A binder for this site on a Fido domain-containing protein from Streptomycetaceae faced a problem of mixed chemistry. Leucines and aromatic rings on the target's helices offered a surface to bury, but acidic and basic side chains lay among them, and covering a charge without supplying a partner costs energy. All structures and binding effects described here came from calculation, not experiment.

Target sequence: MDEDDIGYLLGEAATVREHSLLQSALGRPRASVFGADAYPDVWTKAVALGESLSRNHPMTDRNKRTAFESMLLFLDYNQQPYTDPHPDAAVDFVLRLAQGGYAGQLPDAVADFRRMVGASE

Starting binder, a 68-residue minibinder: SEEEIRRIEEKLERIDDVEDFLEDILKNGNPDEDERVLIEDFLEQIKEIRKVLERIYNELKKEEEESQ

Co-folded model of the target and the binder:
Amino acid sequence: MDEDDIGYLLGEAATVREHSLLQSALGRPRASVFGADAYPDVWTKAVALGESLSRNHPMTDRNKRTAFESMLLFLDYNQQPYTDPHPDAAVDFVLRLAQGGYAGQLPDAVADFRRMVGASE
Amino acid sequence: SEEEIRRIEEKLERIDDVEDFLEDILKNGNPDEDERVLIEDFLEQIKEIRKVLERIYNELKKEEEESQ
């Protein structure tokens, strides 16, 4: 991970010492996110993650918020910039995923997710 | 600076919540094979980033306390 990647993770340029600590800790090879899994791109993976989380937990308010935060953290790790959406929109989106509101049309869910986080085309 | 510390604290809180949530699904949920692979890969990556952020947090916290 280079200096620009470290600055993105911290939200601003890191000091030389912070950079050295990050490089030491992240110098290990990591498993590819795109290995043998069924989801070929970062946006599709994020939505698939959110759908899986919503399906495998009771949809309390905390679990809905945590599922959406997991999707955002996944974007962070993959260096995709985003804007935090209004909390009500985030909860509504996760609820729709959990209720099958996209009916297996993942591209529609991806489009809505991208719009909510300011990453539309 | 105190702003940098606050930003890292916010990220660490989000990471803690997400890590607990993912681990609970792996233990108590019923993910299929594709879901399990996705969740396990992501969880491993989160744990690596958390260690880095915790290290940076501790260094910044010490510097601010020494400057106070």
């Amino acid at each position: 991970m280079d200096e620009d990647d470290i600055g993105y993770l911290l939200g601003e340029a890191a000091t030389v010492r912070e950079h050295s600590l990050l490089q030491s800790a992240l110098g290990r090879p990591r498993a590819s996110v795109f290995g043998a899994d069924a989801y070929p791109d970062v946006w599709t993976k994020a939505v698939a993650l959110g759908e899986s989380l919503s399906r495998n937990h009771p949809m309390t308010d905390r679990n809905k918020r945590t599922a959406f935060e997991s999707m955002l953290l996944f974007l962070d790790y993959n260096q995709q910039p985003y804007t935090d959406p209004h909390p009500d929109a985030a909860v509504d989106f996760v609820l729709r995923l959990a209720q099958g509101g996209y009916a297996g049309q993942l591209p529609d869910a991806v489009a809505d997710f991208r719009r909510m986080v300011g990453a539309s085309e | 600076s105190e702003e940098e510390i606050r930003r890292i604290e916010e990220k660490l809180e989000r990471i803690d919540d997400v890590e607990d949530f993912l681990e609970d699904i792996l233990k108590n949920g019923n993910p299929d094979e594709d879901e399990r692979v996705l969740i396990e890969d992501f969880l491993e990556q989160i744990k690596e980033i958390r260690k880095v952020l915790e290290r940076i947090y501790n260094e910044l916290k010490k510097e601010e306390e020494e400057s106070q």

The binder laid two helices across the site. From the first, V18 and F21 met target residues including L73 and L53. From the second, F42 lay against target L49, S70, L73 and F74. Each mutant was compared with the reference, the best design up to that point, initially this one.

D34->H + Q45->E left predicted binding about the same. In the second helix, D34 had only grazed target Y39, and histidine found no lasting partner. Glutamate, nearly the shape of glutamine, kept position 45 against target Y77. Neither mutation was retained.

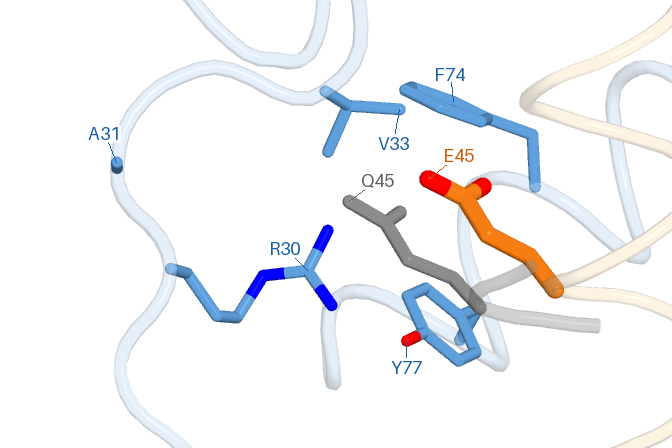
Q45->E near target Y77 and F74, with the old side chain gray, the new one orange and target residues blue, as in all close-ups. These views use one predicted model apiece and draw its polar contacts as dashes; the text counts only contacts that most of the models share.

E35->V + I56->V scored level with the reference and was set aside. Valine still touched target S52 but could not make the hydrogen bond that E35 had. Farther along the second helix, V56 rested on target E18, which isoleucine had scarcely reached.

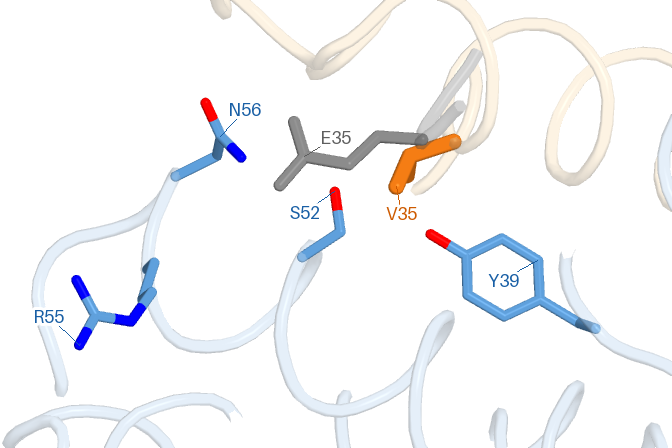
E35->V beside target S52, R55 and N56.

L22->M was predicted to be tolerated, without a gain, and leucine stayed. The flexible, nonpolar methionine preserved this first-helix contact with target L53 and also reached target L49, while binder E35 lost its hydrogen bond to target S52.

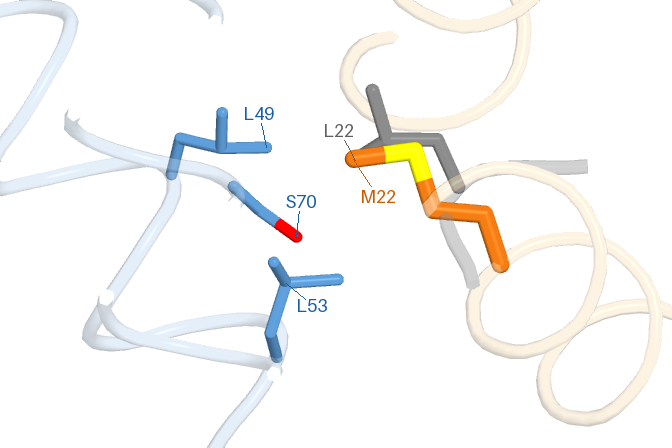
L22->M among target L49, L53 and S70.

With R7->F, the modelled interaction got stronger. Early in the first helix, arginine had brushed target L10, and phenylalanine merely brushed target L9, so direct contact explained little. The binder shifted, bringing L38 onto target F74 and F42 onto target Y77 while breaking the salt bridge from K11 to target D76. The benefit may have come from this repositioning. The mutant became the reference.

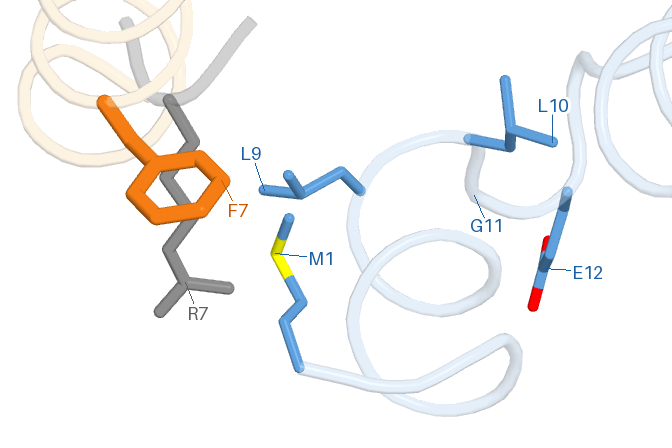
R7->F near target L9, L10 and G11.

K11->I was predicted to bind worse and was discarded. Lysine had no stable partner in this reference, and isoleucine hardly touched target E18. The binder moved again, however, separating V18 from target L73 and F42 from target Y77. Losing that nonpolar packing plausibly outweighed the new contacts of F7 with target E18 and L21.

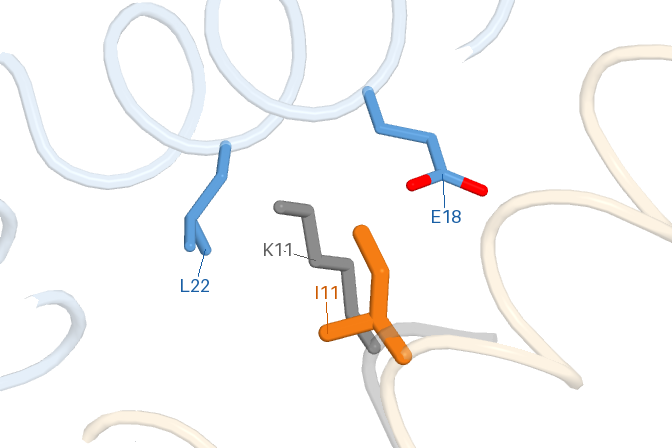
K11->I near target E18 and L22, with the old binder laid onto the new pose.

E10->S + L38->F scored above the reference and replaced it. Position 10 had no steady contact before or after. In the second helix, L38 had touched target Y39, K45, L49 and F74, whereas phenylalanine kept only L49. The binder resettled so that K11 regained its salt bridge with target D76 and hydrogen-bonded to target Y82. The new placement may have mattered more than the ring's own packing, but neither mutation could be credited alone.

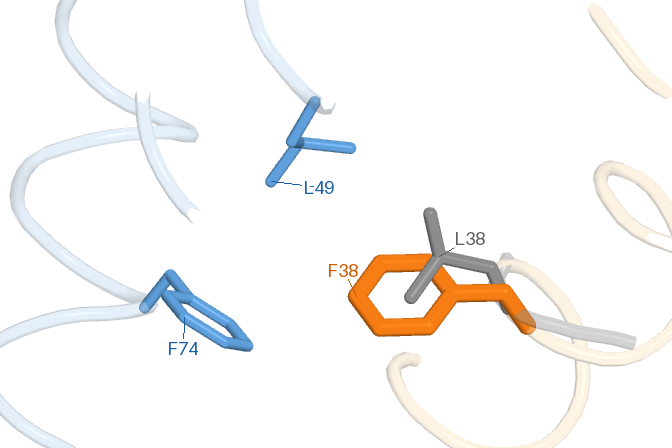
L38->F beside target L49 and F74, with the old binder laid onto the new pose.

R14->E + I46->V was about as likely to bind as the reference, by the model, and was not kept. R14 had made a salt bridge with target D84 and a hydrogen bond to target Y82. Glutamate lost both and put negative charge near target E69, while V46 drew back from target L73. New contacts, including a hydrogen bond from binder E48 to target Y77, may have compensated.

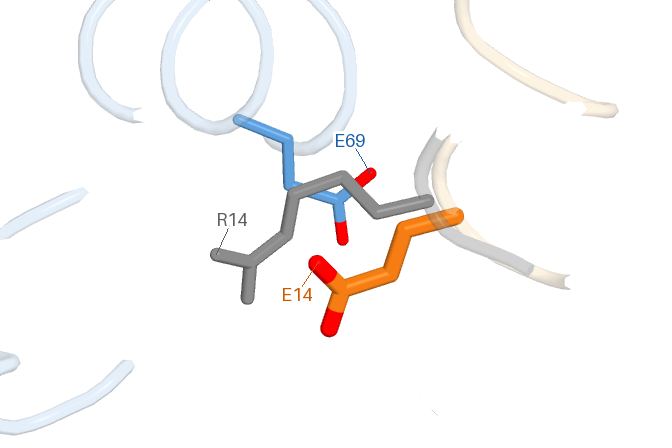
R14->E next to target E69, with the old binder laid onto the new pose.

F21->W weakened the modelled interaction, so phenylalanine remained. Tryptophan occupied the same pocket, formed by target L53, H57, N63, T66 and A67, and even added a hydrogen bond to N63. Yet binder E35 lost its hydrogen bonds to target S52 and N56. The larger ring may have disturbed the fit nearby.

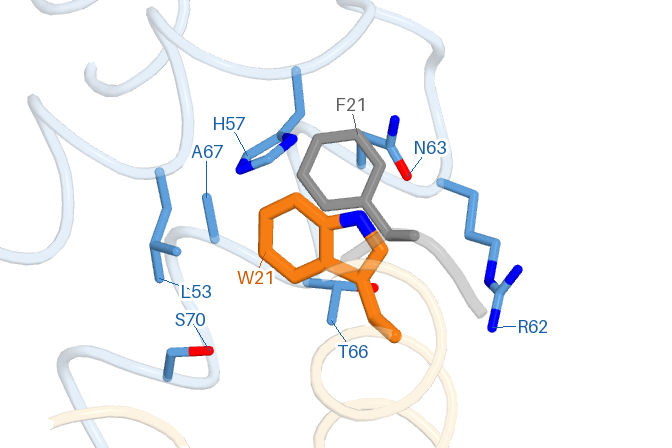
F21->W among target L53, H57, N63, T66 and A67.

I46->V + I56->L was predicted to be advantageous and became the reference. Valine maintained contact with target L73. Late in the second helix, where I56 had lacked a steady partner, leucine reached target L21, and binder E48 also hydrogen-bonded to target Y77. Leucine suits both helices and nonpolar surfaces, making it a plausible contributor, although it was never tried alone.

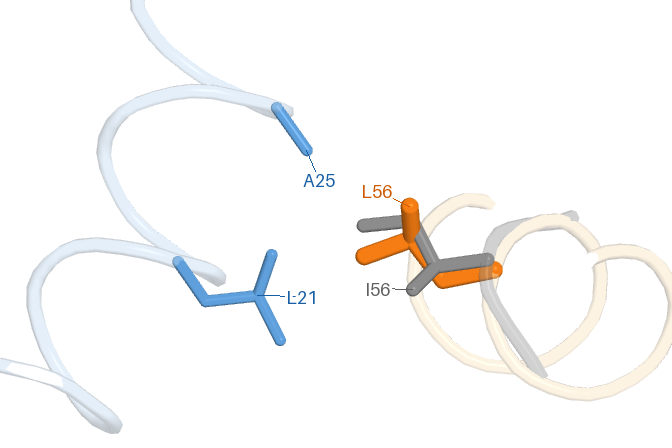
I56->L beside target L21 and A25, with the old binder laid onto the new pose.

E3->A + F7->W made no appreciable difference to predicted binding, and both were dropped. Position 3 only skimmed target E18 in either form. F7 by now lay against target E18 and H19, and tryptophan preserved that packing while adding a hydrogen bond to target D84. There appeared to be room for a larger ring here.

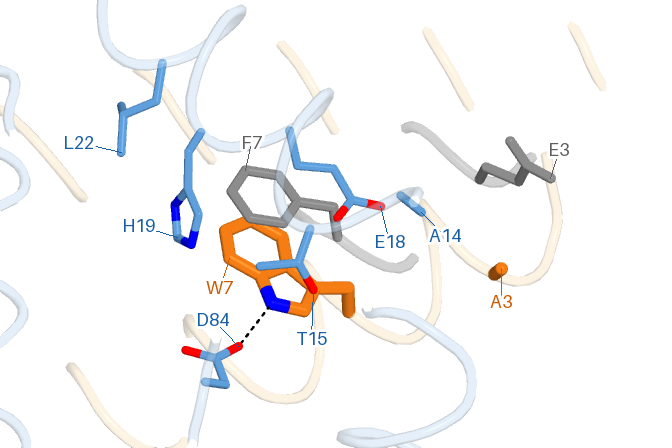
F7->W + E3->A near target E18, H19 and D84.

F21->V + P31->I scored about even with the reference, which stayed in place. Valine kept target H57 and T66 but no longer reached L53, N63 or A67. In the binder's loop, I31 made only glancing contact with target S52 and N56, and the backbone of binder N30 gained a hydrogen bond to target N56. Either the pocket did not need complete filling or the loop made up the loss.

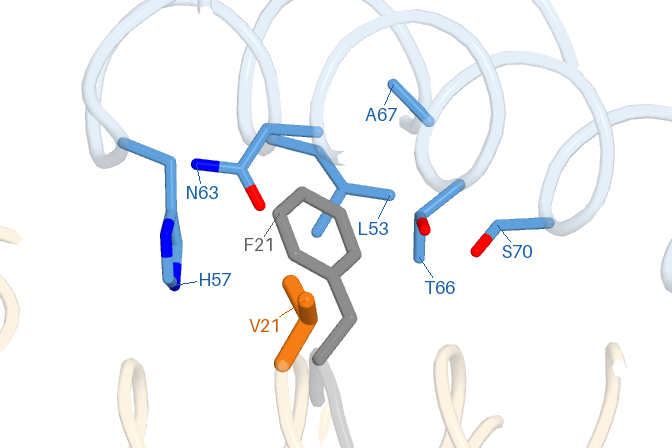
F21->V among target L53, H57, T66 and A67.

F7->I + E48->K was far less likely to bind, by the model, and was rejected. The binder shifted, and position 7 left target E18 and H19 for target L10. Lysine lost both the packing and the hydrogen bond that E48 had made with target Y77, whose hydroxyl is a good donor for a carboxylate. Both helices thus lost contacts, and the damage could not be assigned to either mutation.

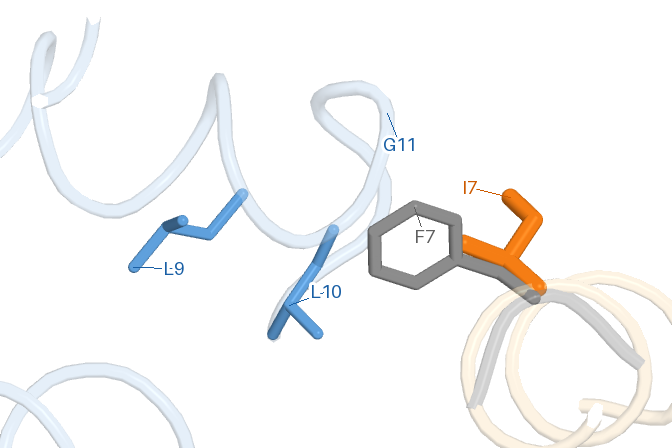
F7->I near target L9, L10 and G11, with the old binder laid onto the new pose.

L22->Y scored far below the reference and was also discarded. Tyrosine still touched target L53 and added a hydrogen bond to target S70, but the binder moved, F21 lost target A67, and R14 lost a salt bridge with target E69. Since methionine had been tolerated, this position probably accommodated a slender chain better than a rigid ring with a polar tip.

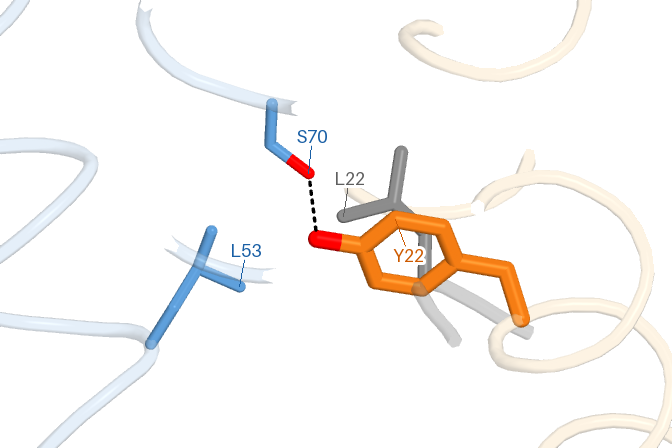
L22->Y beside target L53 and S70.

I15->V was predicted to bind better and became the reference. Valine, shorter by one carbon, still packed against target L73. Binder R14 now reached L73 too, though it gave up its salt bridge with target E69, and binder E3 paired with target R17. The smaller side chain may have let the first helix settle more comfortably.

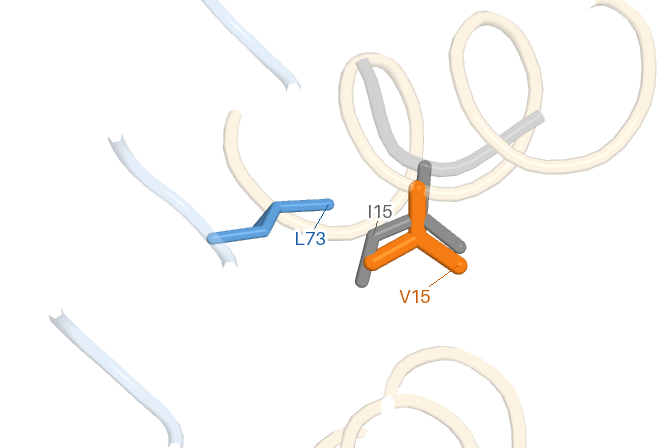
I15->V against target L73.

I49->L + V52->A left the modelled interaction essentially unchanged and was not adopted. In the second helix, leucine kept target L73 but exchanged target Y77 for L26. Alanine, despite its size, still touched target A25 and L26, as valine had.

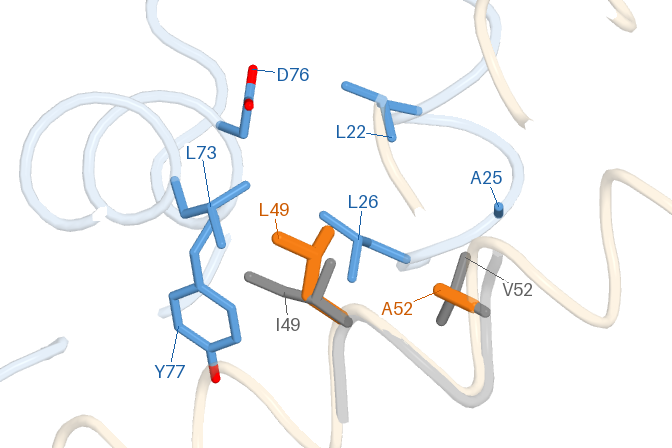
I49->L + V52->A among target A25, L26, L73 and Y77.

I49->L alone likewise scored level with the reference and was not kept. It made the same exchange of target Y77 for L26, suggesting that either nonpolar contact served. Comparison with the preceding mutant implied that alanine at binder position 52 had cost little.

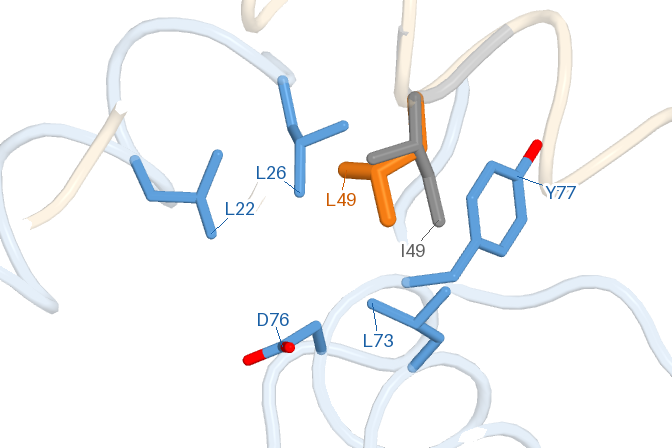
I49->L near target L26, L73 and Y77.

The best design overall carried R7->F + E10->S + I15->V + L38->F + I46->V + I56->L. It was predicted to bind far better than the starting binder, and its interface was modelled with confidence.

Final sequence: SEEEIRFIESKLERVDDVEDFLEDILKNGNPDEDERVFIEDFLEQVKEIRKVLERLYNELKKEEEESQ

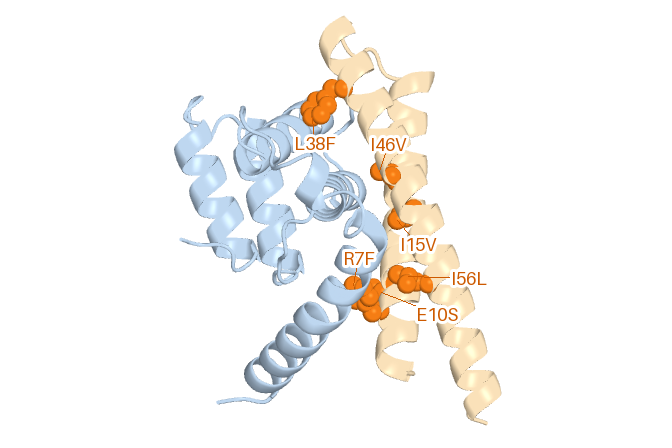
The whole final complex, with the target pale blue, the binder pale orange and side chains that differ from the start shown as orange spheres.

For this target, the predictions favored a nonpolar core of moderately sized side chains. Binder V15, V18, F42, V46 and I49 gathered around target L73, with valine preferred to isoleucine at 15. F21, L22 and F38 covered the region around target L53 and L49, while V52 and L56 extended the packing to target L26, A25 and L21. An aromatic ring suited binder position 7, beside target E18 and H19.

Around that core, the favored design matched polar partners: binder K11 with target D76 and Y82, E48 with target Y77, and E35 with target S52, R55 and N56, although E35 could be replaced in one double mutant. The predictions argued against isoleucine at 11, tryptophan at 21, tyrosine at 22, and the combination of isoleucine at 7 with lysine at 48. At 21 and 22, an added hydrogen bond did not pay for a bulkier side chain, so fit appeared to matter more than reaching another partner.